Nanobody variants against the chemotaxis protein CheW

The target was the chemotaxis protein CheW from Eubacteriales.

Target sequence: MAEETKNGYLELYCGDGYARVPMEQVGMILSRPEIIAVPGAPEDVAGMVYFHNRLIAVRYPQGAQRKSSYGCAVLICREDGGLYGLLADSLSGGDRLDTVYE

Starting nanobody: QLQLQESGPGLVKPSETLSLTCTVSGGSIRNVLLRWGWIRQPPGKGLEWIGHIFFKGFSEYNPSLENRVTISVDTSKNQFSLKLSSVTAADTAVYYCARSHVAPSDSDHRGQGTLVTVSS

Backbone model:
Amino acid sequence: MAEETKNGYLELYCGDGYARVPMEQVGMILSRPEIIAVPGAPEDVAGMVYFHNRLIAVRYPQGAQRKSSYGCAVLICREDGGLYGLLADSLSGGDRLDTVYE
Amino acid sequence: QLQLQESGPGLVKPSETLSLTCTVSGGSIRNVLLRWGWIRQPPGKGLEWIGHIFFKGFSEYNPSLENRVTISVDTSKNQFSLKLSSVTAADTAVYYCARSHVAPSDSDHRGQGTLVTVSS
Repeated sequence: MAEETKNGYLELYCGDGYARVPMEQVGMILSRPEIIAVPGAPEDVAGMVYFHNRLIAVRYPQGAQRKSSYGCAVLICREDGGLYGLLADSLSGGDRLDTVYE
Repeated sequence: QLQLQESGPGLVKPSETLSLTCTVSGGSIRNVLLRWGWIRQPPGKGLEWIGHIFFKGFSEYNPSLENRVTISVDTSKNQFSLKLSSVTAADTAVYYCARSHVAPSDSDHRGQGTLVTVSS
């Protein structure tokens, strides 16, 4: 688990927020996403992003701080073929995941 | 160490399709944080972004070129390619393949470039 980070998980950081996602479930990563607000959404839903004619719900990782912008949205493939997103400012994992968003 | 090498014909006739391949070595094209793209520089002009592709197949193109451009990836060969149809003399340029990161940074890489001339 601690030997190398290229194995199978992408780690997402957003302030104090954190999530870990299997690499094979990562469908796409959107840089500097424009988030469409959804009034009345659950506390963990930040809004929607538009991707290839689809509106995709994006969520805060557990512990994340609410902000006006985020470095990326990691789009994750659900078992039913749909997508959802997790917001992040920095990513870790794989052989090239040492870049930090601001 | 990662290297990008362009290959393809240096001369293309007007109205035909410009076709280039970029071979990636020293690293895998299968990277969720990276995009594989093409830029060009016409003689005496600035760099123009053509487009890029994520290895799972999602692509984005410069709107001014999107009706003529296709970028493709072949993960089994660790390569990606450019096709630009219906070329004219205006498409004469040095073409570079490039690796970019989802978070823009100075660590982006590009190849040495290859001149493609569109001429009868």

Every structure and binding outcome here came from computation, not from experiment.

The first variant combined P104R and S105R in the binder's CDR3. The starting design had no reliable pose, so the old residues had no contacts to assign. The pair ranked better and became the incumbent. Neither arginine held a steady contact with CheW, so the contacts did not explain the gain, and neither edit could be credited alone.

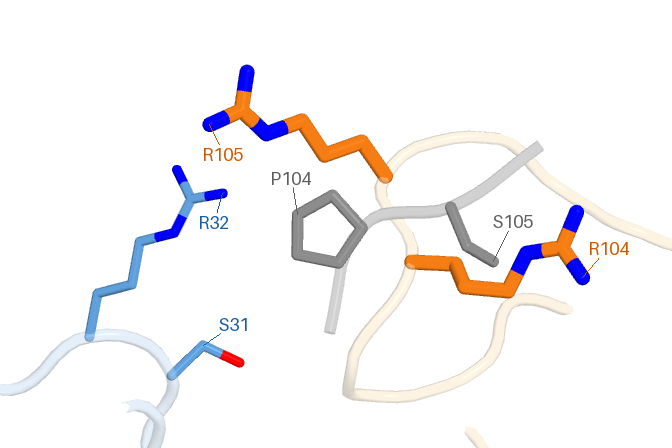
P104R and S105R are shown near target S31 and R32, with old side chains gray, new ones orange and target residues blue. Only one of the repeated predictions is pictured each time, with dashes for its possible hydrogen bonds; the text counts only contacts that most of the models share.

Next came R35Y in CDR1 with V102I in CDR3. Binder R35 had rested on target M28 and hydrogen-bonded to the backbone of I29, while V102 had touched target I29 and made a backbone hydrogen bond to S31. Computed binding went down sharply, and the variant could not be placed with confidence. Losing the arginine's hydrogen bond was a plausible cause, though the larger residue at 102 may have contributed.

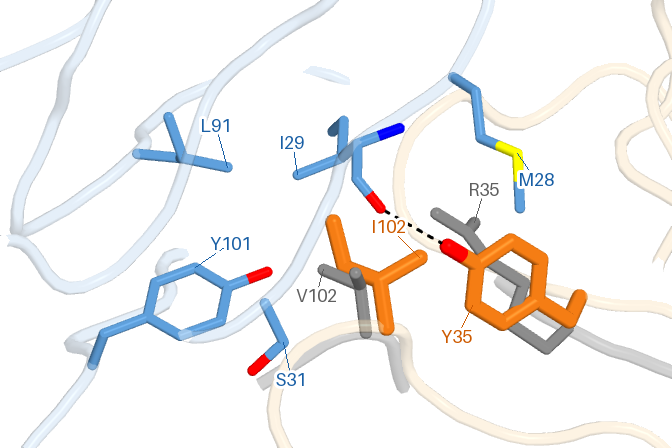
R35Y and V102I are shown with target M28, I29 and S31.

R105A trimmed a CDR3 arginine that had no lasting partner on the target. The variant ranked about the same, and the incumbent kept R105. Alanine made no steady contact either, which suggested that the earlier gain had not depended on a long, charged side chain here.

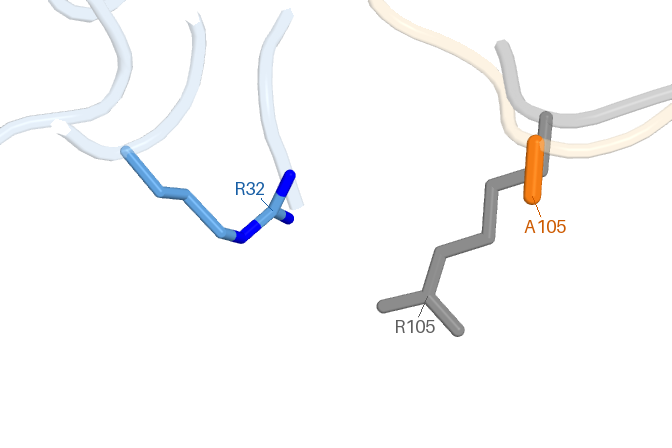
R105A is shown near target R32.

In CDR1, R30Y replaced another arginine with no consistent target contact. It was inferior by the score, and the pose became uncertain. The contacts offered no explanation, but a residue without a steady partner was evidently not always free to change.

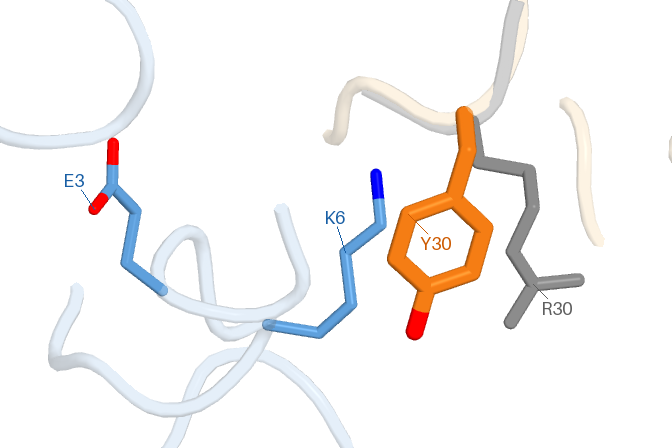
R30Y is shown near target E3 and K6.

V102Y put an aromatic ring in place of the CDR3 valine that lay against target I29 and made a backbone hydrogen bond to S31. Computed binding went up greatly, making this the incumbent. The tyrosine covered target I29, S31, C72 and L91. The pose shifted, bringing binder V32 onto target I29 and taking binder A103 off target Y101. The ring probably filled a mostly nonpolar patch that valine was too short to span.

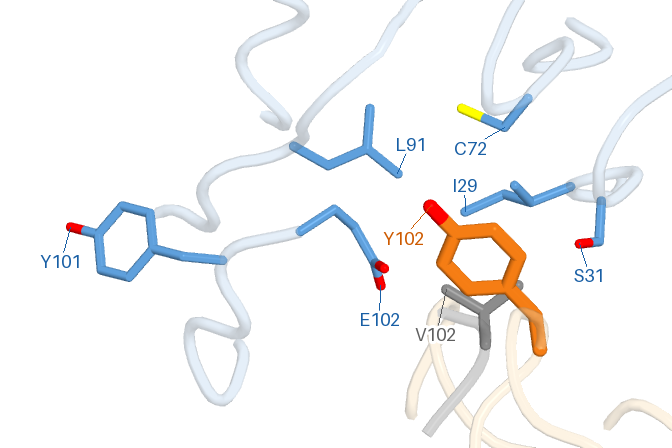
V102Y is shown with target I29, S31, C72 and L91.

F54T exchanged a CDR2 phenylalanine, which lay across target G27 and M28, for a small polar residue. It ranked far worse. Threonine reached only M28, and the binder moved: its V32 left target I29, and its F58 traded target H52 for G27, C77 and L83. Glycine leaves the backbone accessible to a flat ring, and that fit may have helped set the binder's position.

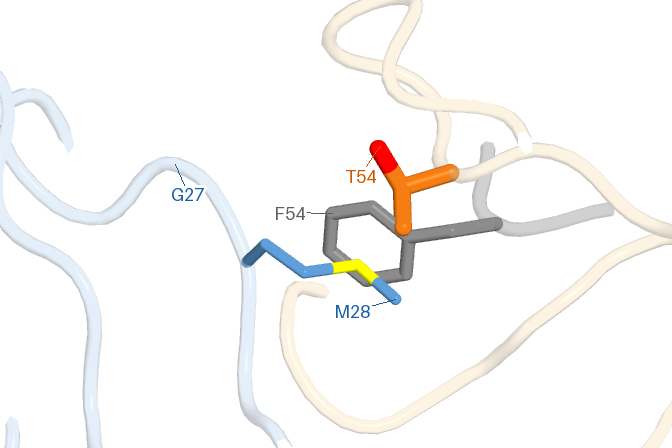
F54T is shown with target G27 and M28.

F54N replaced the same ring over target G27 and M28 with an amide. This edit was predicted to diminish binding. Asparagine kept M28 and hydrogen-bonded to the G27 backbone. In the altered pose, binder R35 gained a hydrogen bond to target S31, while binder K56 bonded to the target's M23 backbone and leaned on V26. However, binder V32, R35 and F58 lost their packing against target I29, M28 and H52, respectively. The new polar contacts seemed to repay only part of the lost packing.

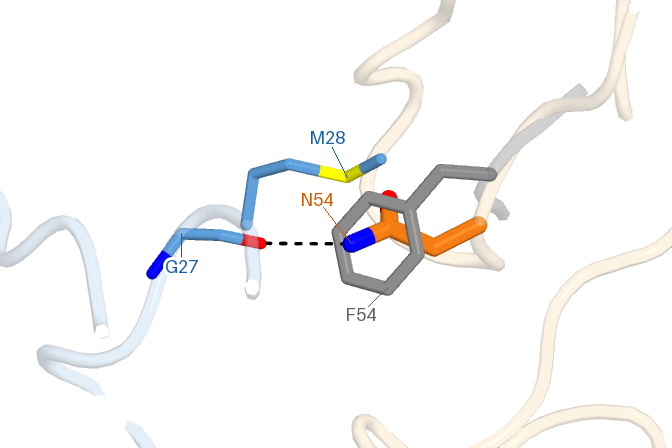
F54N is shown beside target G27 and M28.

Another variant paired R35S with K56D. Binder R35 had engaged target M28 and the I29 backbone, and K56 in CDR2 had hydrogen-bonded to the backbone of target E24 and V26. The pair was far inferior by the score, and no dependable pose emerged. Serine lacks arginine's reach, and aspartate cannot donate hydrogen bonds to backbone carbonyls as lysine does, so either edit could have been responsible.

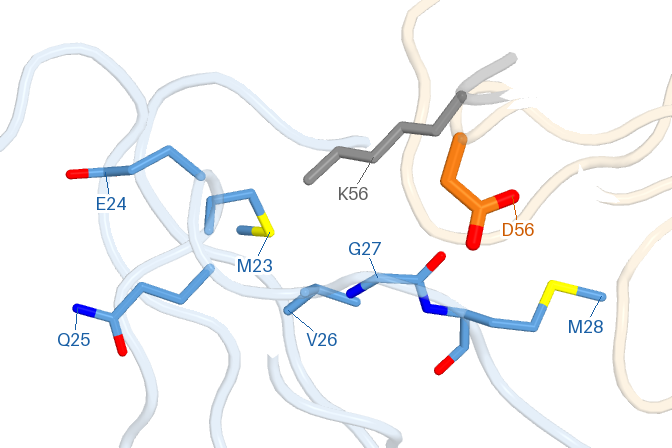
K56D is shown with target E24, Q25 and V26, with the variant laid onto the incumbent's pose.

F58L changed the CDR2 ring that sat against target M28, F51 and H52. Computed binding fell steeply. Leucine retained M28 and F51 but missed H52, and as the pose moved, binder L33 picked up target L91 while binder R35 came off M28. Hydrophobicity alone was apparently insufficient, perhaps because only the broader ring could span the methionine and both aromatic neighbors.

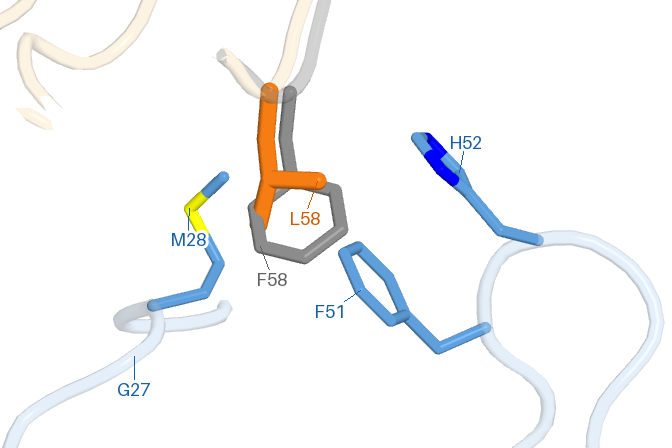
F58L is shown with target M28, F51 and H52.

V32Y enlarged a CDR1 valine nestled among target M23, V26 and I29. The variant ranked far worse and had no trustworthy pose. Tyrosine was probably too bulky for this nonpolar cluster.

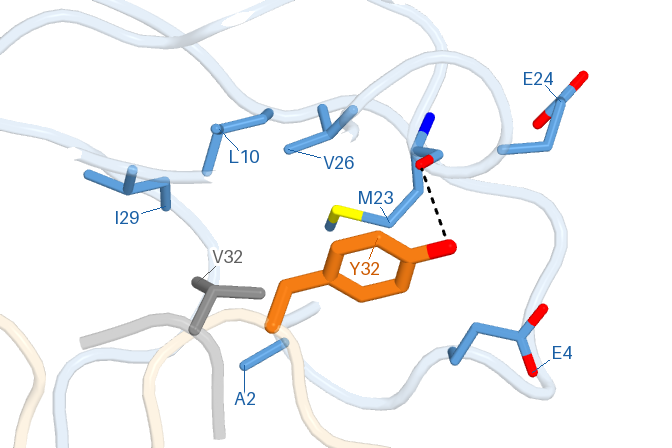
V32Y is shown with target L10, M23, V26 and I29.

R104K swapped one positive residue for another in CDR3, where the arginine only grazed target Y101. Computed binding was essentially unchanged, and R104 stayed. Lysine found no stable partner, although binder H101 gained packing against target Y101. This peripheral position appeared to accept either basic side chain.

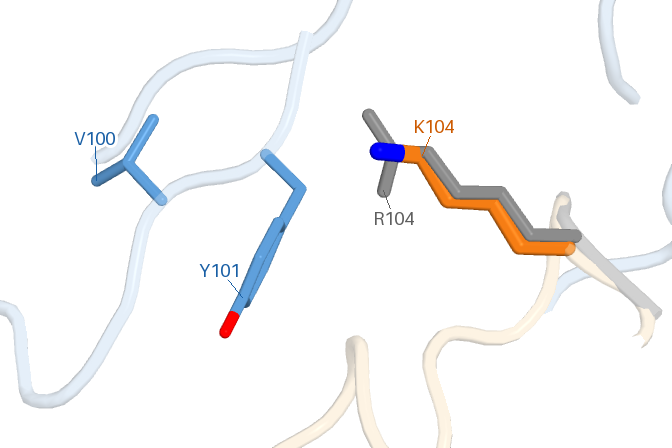
R104K is shown near target V100 and Y101.

L33K in CDR1 was then combined with Y102W in CDR3. The leucine had touched target V100, and the tyrosine had covered target I29, S31, C72 and L91. The combination ranked worse. Tryptophan kept the tyrosine's partners in a shifted pose, whereas lysine merely brushed target L10, I29, L91, S92 and G93. Putting a charge on a largely nonpolar surface may have been costly, but the effect of the larger ring could not be separated from it.

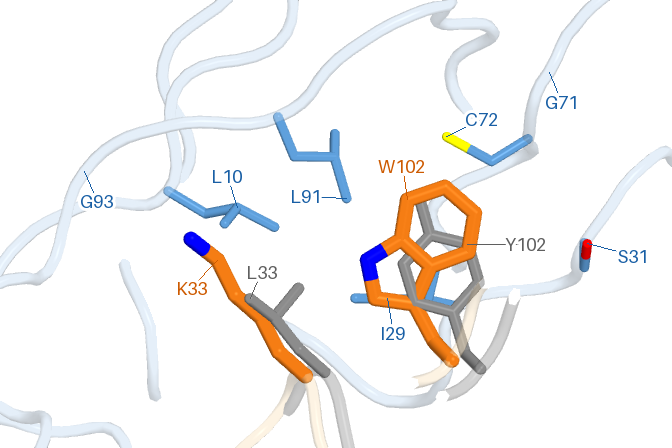
L33K and Y102W are shown with target L10, I29, S31, C72 and L91.

R35K altered the CDR1 arginine that lay along target M28 and bonded to the I29 backbone. It was predicted to diminish binding greatly. Lysine made only glancing contact with M28 and lacked the hydrogen bond. The binder also moved, separating its V32 from target I29 and its Y102 from target S31. Since the charge was preserved, arginine's reach and flat, hydrogen-bonding guanidinium group were probably what mattered.

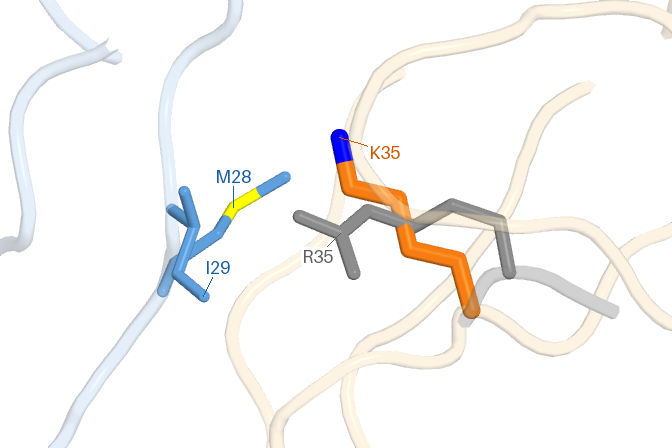
R35K is shown with target M28 and I29.

K56T and A103L came together. Binder K56 had bonded to the backbone of target E24 and V26, and A103 in CDR3 had lightly touched target S31. Computed binding went down a long way, leaving no convincing pose. Threonine may have been too short to reach that backbone, or leucine may have crowded the interface; the variant did not distinguish these possibilities.

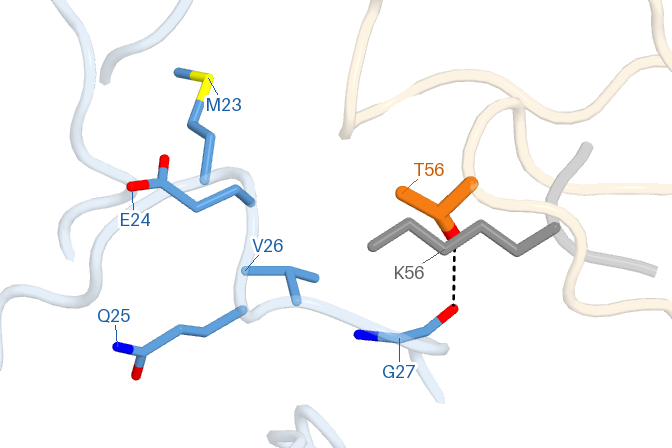
K56T is shown with target E24, Q25 and V26, with the variant overlaid on the incumbent's pose.

V32I added a single carbon to the valine among target M23, V26 and I29. The result was inferior by the score. Isoleucine kept M23 and V26 but touched target L10 in place of I29. Together with V32Y, this suggested a snug site with little room beyond valine.

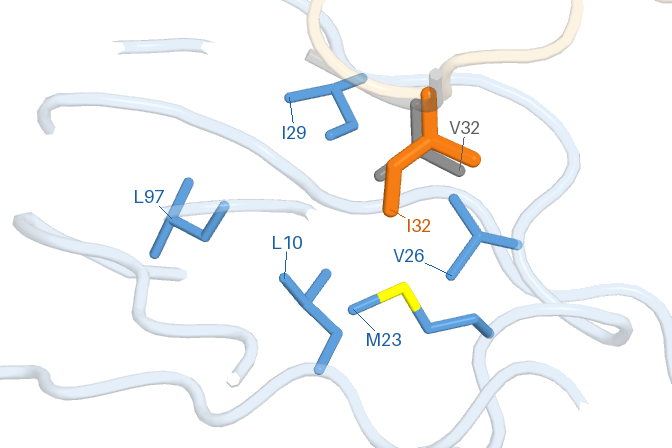
V32I is shown with target L10, M23, V26, I29 and L97.

F54L put a branched aliphatic side chain where the CDR2 ring covered target G27 and M28. It ranked far worse, and its placement was unreliable. As threonine and asparagine had also lost ground, the site seemed to prefer a flat aromatic face, which nonpolar character alone could not replace.

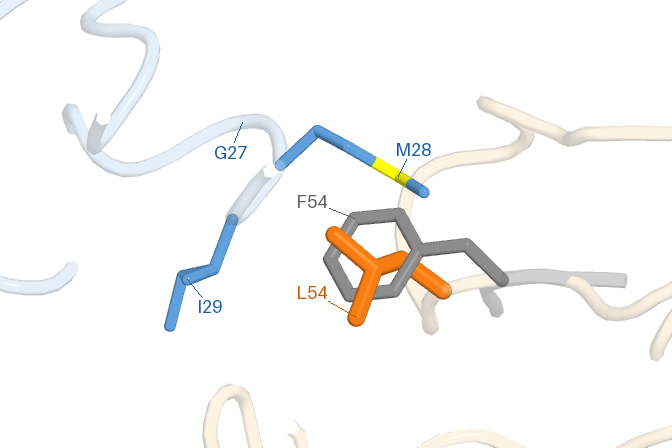
F54L is shown with target G27, M28 and I29.

Y102F removed the hydroxyl from the CDR3 ring resting on target I29, S31, C72 and L91. The edit was predicted to boost binding, and the variant became the incumbent. Phenylalanine kept those partners and added target L30 and Y101. With no polar group to accommodate, the ring could probably settle more closely into the patch.

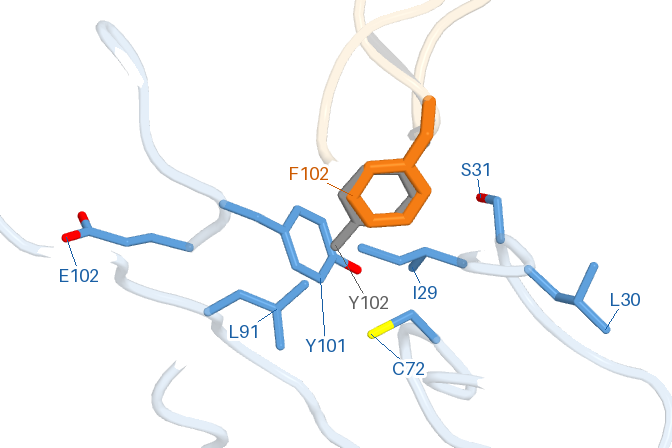
Y102F is shown with target I29, L30, S31, C72, L91 and Y101.

The best design overall carried V102F, P104R and S105R relative to the start, and it ranked far better than that design, with a confidently predicted interface.

Final nanobody: QLQLQESGPGLVKPSETLSLTCTVSGGSIRNVLLRWGWIRQPPGKGLEWIGHIFFKGFSEYNPSLENRVTISVDTSKNQFSLKLSSVTAADTAVYYCARSHFARRDSDHRGQGTLVTVSS

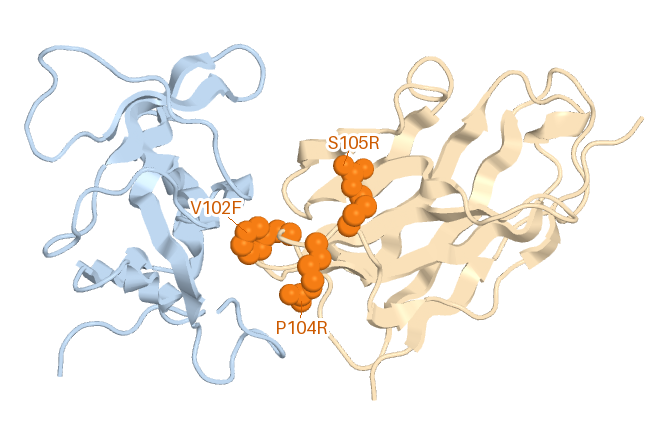
The whole final complex is shown with the target pale blue, the binder pale orange and the side chains that differ from the start as orange spheres.

The predictions favored a binder that covered CheW's strand from G27 to S31 and its nonpolar neighbors with well-fitted rings. At binder position 102, phenylalanine ranked above tyrosine and tyrosine far above valine, with the rings reaching target C72 and L91. Phenylalanine was also preferred at 54, over target G27 and M28, and at 58, against target M28, F51 and H52. Position 32 favored a compact valine, and position 35 an arginine able to bond to the target's I29 backbone.

The predictions also supported keeping binder K56 for the backbone of target E24 and V26, and binder L33 for the surface around target L91, L97 and V100, although both were only changed in paired edits. Lysine at 104 and alanine at 105 made little difference. The changes to avoid were added bulk at 32, loss of the ring at 54 or 58, tyrosine at 30, and replacement of R35, even by lysine.